Side-chain requirements for a minibinder against NadR

The site studied on NadR, a transcription repressor from Clostridia, posed a problem of mixed chemistry. Nonpolar and aromatic side chains, which favor burial, lay alongside charged groups and exposed backbone, which need water or a polar partner. A 72-residue helical minibinder had to accommodate both. All structures and binding changes described here were predicted by computation, and none was observed experimentally.

Target sequence: MKALERRERILEILKVGEPITGAELARRLGVSRQVIVQDVAILRAGGTDILATPQGYVLAPREEGYRRTFACRHDMEGMEQELLIIVDNGGRVLDVVVEHPVYGELRGFLMLSSRREVYEFLENLQRSGAKPLYTLTEHGVHLHTVTAAKEEALEAIEGALARAGILLIDAR

Starting binder sequence: SPSRRQRRELLEIVASYLASFFGFDRNEKAALERFIERMSDADFRELLYHVFYRGGEIPERYLRRIEREARR

Modelled complex:
């Protein structure tokens, strides 16, 4: 398969909308993981908005509707509750952002929009033994960017996070 | 020192992510951790920039080096 055809095939696979890891792309296309990384870099340089998440590569969604950043704090049990509150109220969790005391702002893309995706993410963390980014902060403080089709969903999410004791309320 | 521990904690998160994303087994993950540990601070900051700010992008030269270490 020629490189141009392979990159077109990568786009077709990504347009399905399910995250796919670099390892799985490499396996499907019969190339090394390095070739996949190079192909993704070429696609990005050509204007394709590809994000890498713990579950795999995704195309960045076209921005529709509303977005809000929530400042949050919780332990591991609270992380599940937080993510389920967001997706159950029609939100999509785009990312997590933490301030590392040595390395500054670290932003990881999540792209979680359903209970299924939340549980897959949590299972992946448990299976790998990986720690989520919020554990790098002294107090577990982190940000999530959340999008929703309706502003009312963001209000419901904010209220539910506050009632759960997860939301850091800004006294603005 | 606190900054060495903080670097180690972040290194473990990055290594776990990369190992999962690229399908490394336990031995390959350990080799990846050793490779990242040996990086200069400048190289480590560059890796973090690509992992966290370029939408999870990883320069092919770093992946090539990581994969070689993972195979030793």
């Amino acid at each position: 398969m020629k490189a141009l055809e392979r990159r077109e095939r990568i786009l077709e696979i990504l347009k399905v909308g399910e995250p796919i890891t670099g390892a799985e792309l490499a396996r499907r296309l019969g190339v090394s993981r390095q070739v996949i990384v190079q192909d993704v870099a070429i696609l990005r340089a050509g204007g394709t908005d590809i994000l890498a998440t713990p579950q795999g590569y995704v195309l960045a969604p076209r921005e529709e509707g509303y977005r809000r950043t929530f400042a949050c704090r919780h332990d591991m049990e609270g992380m599940e509750q937080e993510l389920l509150i967001i997706v159950d109220n029609g939100g999509r969790v785009l990312d997590v952002v933490v301030e590392h005391p040595v390395y500054g702002e670290l932003r990881g893309f999540l792209m979680l929009s359903s209970r299924r995706e939340v549980y897959e993410f949590l299972e992946n963390l448990q299976r790998s033994g990986a720690k989520p980014l919020y554990t790098l902060t002294e107090h577990g403080v982190h940000l999530h960017t959340v999008t929703a089709a309706k502003e009312e969903a963001l209000e419901a999410i904010e209220g539910a996070l506050a009632r759960a004791g997860i939301l850091l309320i800004d006294a603005r | 020192s606190p900054s060495r521990r903080q670097r180690r904690e972040l290194l473990e998160i990055v290594a776990s992510y990369l190992a999962s994303f690229f399908g490394f087994d336990r031995n390959e993950k350990a080799a990846l951790e050793r490779f990242i540990e040996r990086m200069s601070d400048a190289d480590f900051r560059e890796l973090l920039y690509h992992v966290f700010y370029r939408g999870g992008e990883i320069p092919e030269r770093y992946l090539r080096r990581i994969e070689r270490e993972a195979r030793r």

Each variant was made from, and compared with, the best design up to that point, termed the parent sequence. Substituted residues always belong to the binder.

1. With Leu10Met + Gly23Phe, predicted affinity fell. Leu10, in the first helix, had packed against target Tyr103 and Leu106, and the longer methionine also reached His100 and Leu136. In the following loop, Phe23 met target Thr21, but binder Phe21 lost its contacts with target Thr21, Gly22 and Ala23. Replacing a flexible glycine may have disturbed the loop, although neither substitution was tested alone.

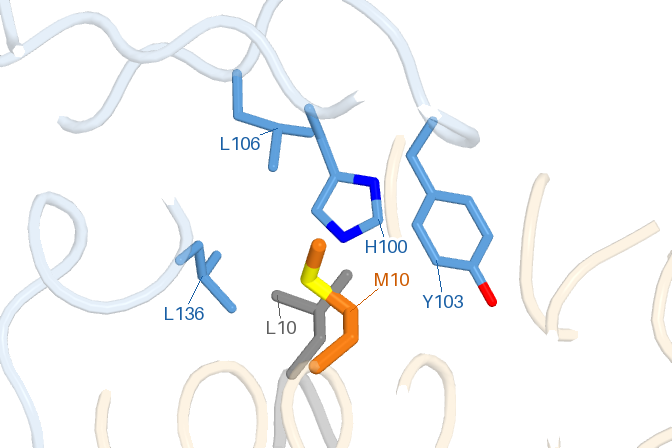
Leu10Met beside target His100, Tyr103, Leu106 and Leu136, with the old side chain in gray, the new one in orange and target residues in blue. Each close-up shows one of several predicted models, with close polar atoms joined by dashes; the text follows the consensus of the predictions, so the two can differ.

2. Gly56Ile + Leu63Tyr was expected to be a weaker binder. Ile56 added packing from a loop onto target Ala52, Thr53 and Pro54, while Tyr63, in the fourth helix, hydrogen-bonded to target Arg33 but gave up leucine's contact with Val37. Binder Gly55 lost its backbone hydrogen bond to target Ala52, and binder Glu67 its salt bridge to target Arg33. These polar losses plausibly outweighed the gains.

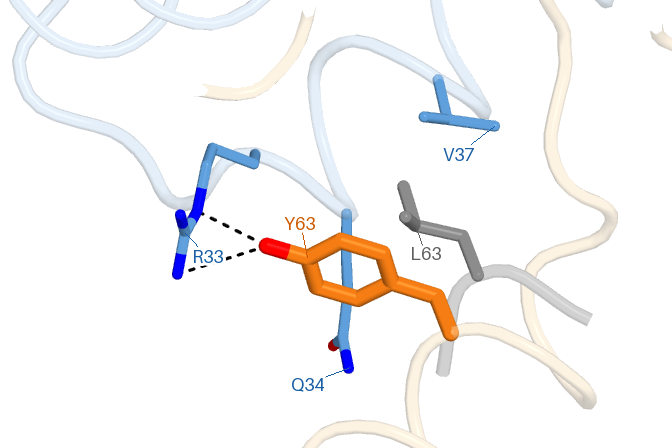
Leu63Tyr with target Arg33, Gln34 and Val37.

3. The modelled interface deteriorated with Phe24Met + Arg45Tyr. In the third helix, tyrosine packed against target Tyr103 as arginine had. Loop residue Phe24 had rested on target Arg33, which methionine scarcely reached. An aromatic face suits arginine's flat, charged end, so this loss may have contributed.

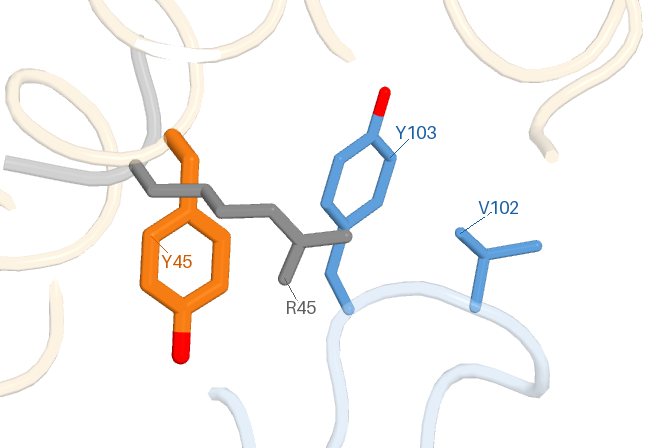
Arg45Tyr with target Val102 and Tyr103.

4. Phe52Met was predicted to be deleterious. From the third helix, the phenylalanine ring had covered target Leu106, Arg107 and Leu133, whereas methionine retained only Leu133. Binder Leu48 picked up contact with target Leu106, but a thin, flexible side chain apparently filled this hydrophobic patch less well than a ring.

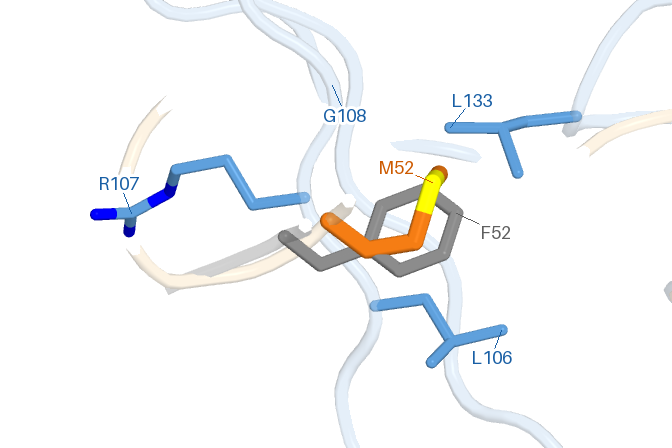
Phe52Met with target Leu106, Arg107, Gly108 and Leu133.

5. Predicted affinity rose with Phe22Leu. At the end of the first helix, leucine relinquished the ring's packing against target Gly22, Arg33 and Val37, kept the backbone hydrogen bond to Arg33, and took over from binder Phe21 a backbone bond to target Ala23. Binder Tyr17 also gained packing and a hydrogen bond at target Ala52. The smaller side chain may have let the helix seat more favorably, and this variant became the parent sequence.

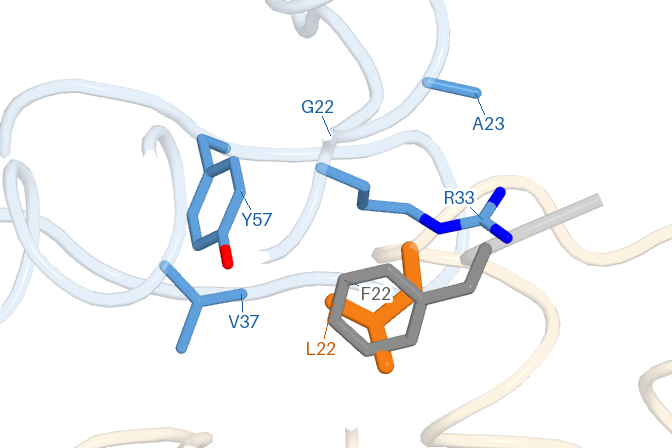
Phe22Leu with target Gly22, Ala23, Arg33, Val37 and Tyr57.

6. For Ser20Asp + Phe24Trp, the predicted effect was strongly negative. Ser20, in the first helix, had packed against target Pro54 and Phe24 against target Arg33, but both replacements made only glancing contact. Binder Leu22 also lost its backbone bond to target Arg33. A carboxylate is poorly suited to a proline surface, and tryptophan may have been too bulky, but their effects could not be separated.

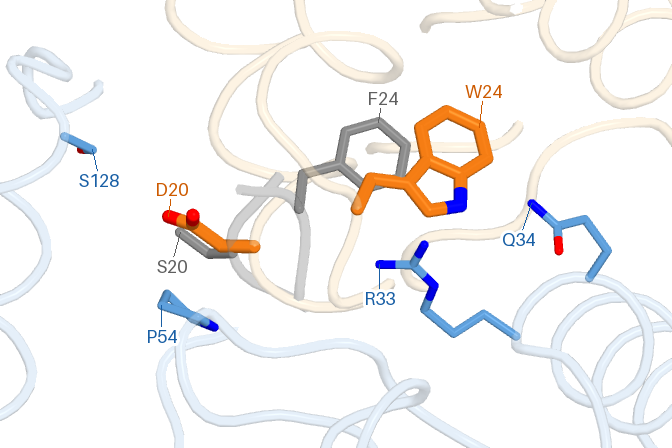
Ser20Asp + Phe24Trp with target Arg33, Gln34, Pro54 and Ser128.

7. Ile13Val + Gly56Met was expected to be a much weaker binder. The shorter valine, in the first helix, still touched target Lys131 and Leu136 but no longer reached Leu133. Met56 packed against target Ala52, forfeiting glycine's backbone hydrogen bond to target Arg44, and binder Tyr17 lost its packing on Ala52. Both a less complete hydrophobic fit and a crowded loop were plausible causes.

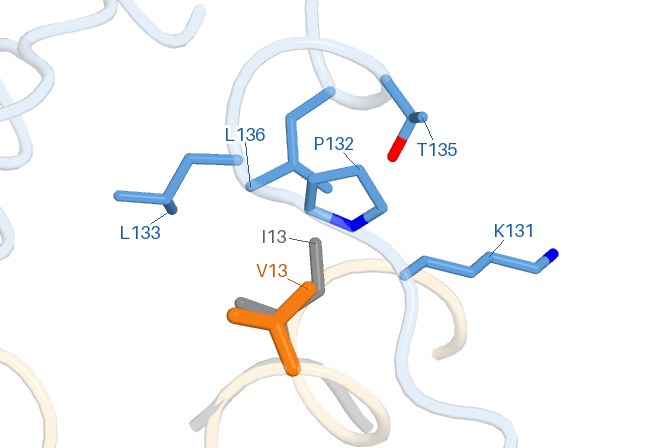
Ile13Val with target Lys131, Pro132, Leu133, Thr135 and Leu136.

8. Predicted affinity fell sharply with Leu22Lys + Glu60Lys. Leu22 had made backbone bonds to target Ala23 and Arg33, and Glu60, in the fourth helix, had packed against target Gln34. The variant could not be placed reliably on the target, so its contacts were unknown. Repulsion between the added positive charges and target Arg33 remained a conjecture.

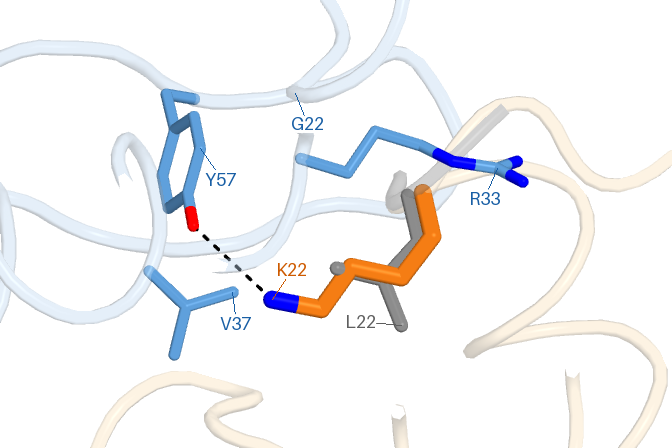
Leu22Lys with target Gly22, Arg33, Val37 and Tyr57.

9. Arg64Lys was predicted to be neutral. Both long, cationic side chains packed against target Gln34 from the fourth helix, suggesting that the guanidinium group was dispensable. The parent sequence kept arginine.

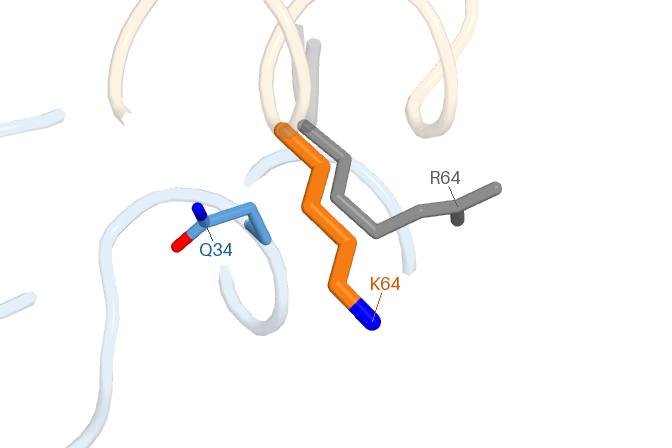
Arg64Lys with target Gln34.

10. With Ser20Leu + Lys29Arg, the modelled interface improved. Leucine packed against target Pro54 as serine had, while position 29, in the second helix, only brushed target Ser128 before and after. The contacts therefore did not explain the gain, although leucine favors helices and offers proline a larger nonpolar surface. Both substitutions were carried forward.

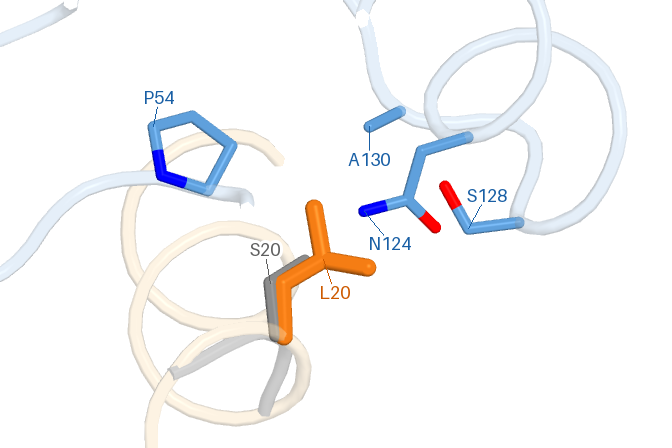
Ser20Leu with target Pro54, Asn124, Ser128 and Ala130.

11. The predicted effect of Arg7Phe was negative. Early in the first helix, neither residue did more than graze target Tyr103, so the new ring found no real stacking partner. Binder Ile58 gained contact with target Val37, while binder Gly56 lost its bond to target Arg44. How these distant changes arose was unclear.

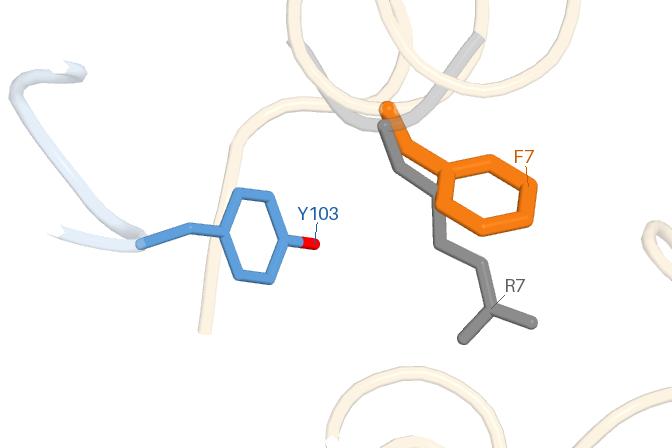
Arg7Phe with target Tyr103.

12. Gly55Ser lowered predicted affinity. Serine preserved the loop's backbone bond to target Ala52 and added packing against Leu51 and Phe109, but binder positions 55 and 56 both lost their backbone bonds to target Arg44. Even a small side chain seemed incompatible with the loop geometry that presented these groups to the arginine.

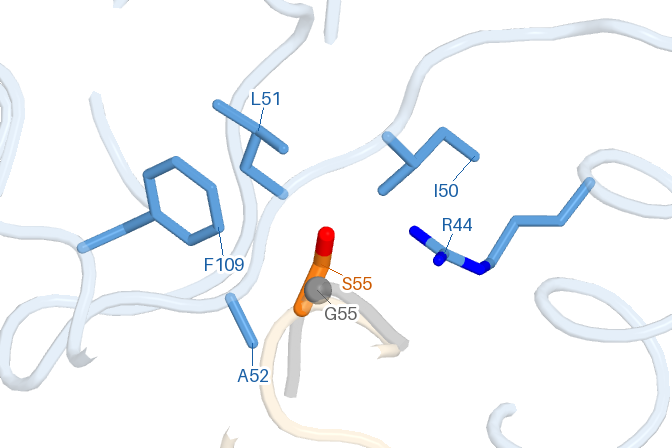
Gly55Ser with target Arg44, Ile50, Leu51, Ala52 and Phe109.

13. Asp25Asn left predicted affinity essentially unchanged. This loop position had no persistent target contact in either form, consistent with its charge mattering little. The substitution was not retained.

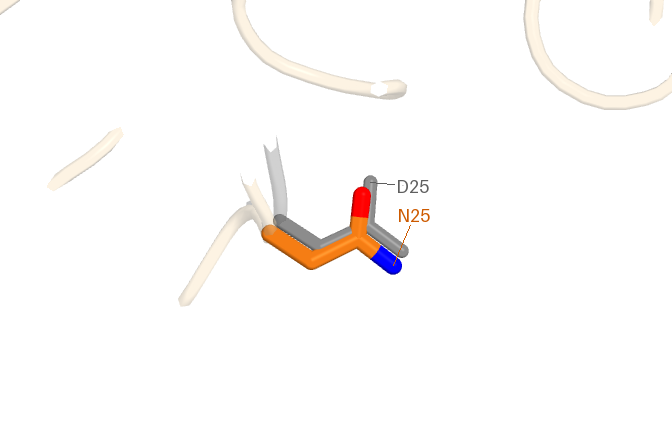
Asp25Asn, with no target residue close enough to be drawn.

14. Leu48Val + Phe52Tyr was predicted to be beneficial. In the third helix, valine maintained leucine's packing against target Tyr103, and tyrosine kept the ring contacts with target Leu106 and Leu133 while losing Arg107. Binder Tyr53 gained a hydrogen bond to the backbone of target Tyr103. A slight repositioning of the helix may have been responsible, though neither substitution could be credited alone. The pair entered the parent sequence.

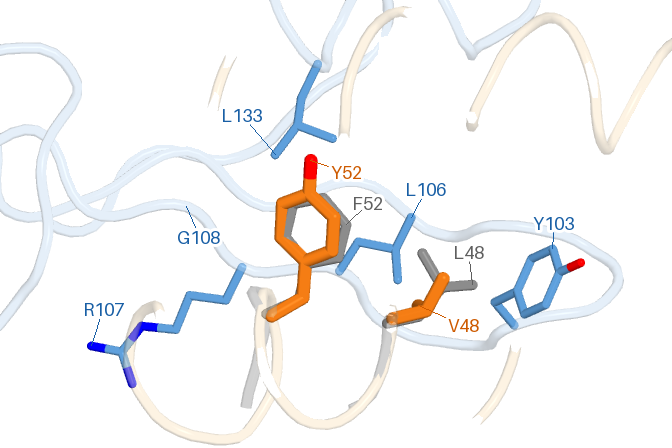
Leu48Val + Phe52Tyr with target Tyr103, Leu106, Arg107, Gly108 and Leu133.

15. When Ile13Val + Gly56Met was applied to this parent sequence, the modelled interface deteriorated markedly. Valine lost target Lys131 and Leu133, retaining only Leu136, and Met56 again exchanged the backbone bond to target Arg44 for packing on Ala52. The recurrence suggested that the penalty belonged to the pair rather than to a particular background.

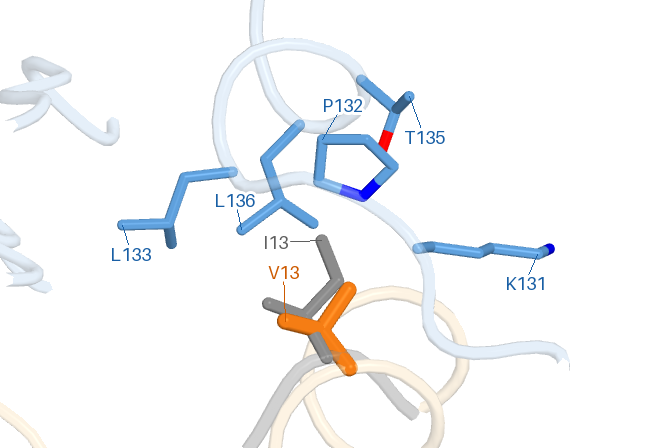
Ile13Val in the later parent sequence, with target Lys131, Pro132, Leu133, Thr135 and Leu136.

The best design overall was variant 14, which carried Ser20Leu + Phe22Leu + Lys29Arg + Leu48Val + Phe52Tyr. Its interface was modelled with confidence, and it was expected to be a much stronger binder than the starting design.

Final binder sequence: SPSRRQRRELLEIVASYLALFLGFDRNERAALERFIERMSDADFRELVYHVYYRGGEIPERYLRRIEREARR

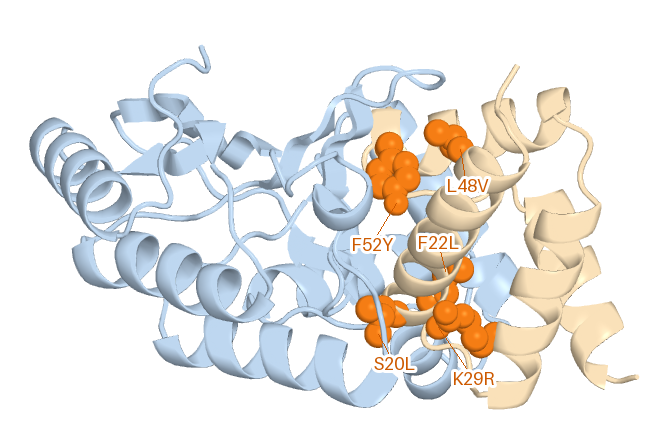
The final complex, with the target in pale blue, the binder in pale orange and side chains that differ from the start as orange spheres.

Taken together, the predictions favored nonpolar coverage of target Tyr103, Leu106, Leu133 and Leu136. The binder supplied this through Leu10, Ile13, Phe44, Val48 and an aromatic ring at position 52, with Tyr53 hydrogen-bonding to the adjacent target backbone. Binder Tyr17, Leu20 and Phe21 covered the region around target Ala52 and Pro54, and leucine was preferred to phenylalanine at binder position 22. The favored designs also satisfied the target's arginines: Arg44 through the backbone of binder Gly55 and Gly56 and a salt bridge from Glu57, and Arg33 through the binder backbone at positions 22 and 23, packing from Phe24 and Leu63, and salt bridges from Glu28 and Glu67. Binder positions 25 and 64 tolerated conservative changes.

The predictions disfavored methionine at binder position 52, phenylalanine at 7 and serine at 55. On the weaker evidence of paired substitutions, they also argued against replacing Gly23, Phe24 or Gly56, shortening Ile13, placing an acid at 20, or introducing lysines at 22 and 60. Extra packing was generally not favored where it cost the binder's glycine loop its hydrogen bonds to the target.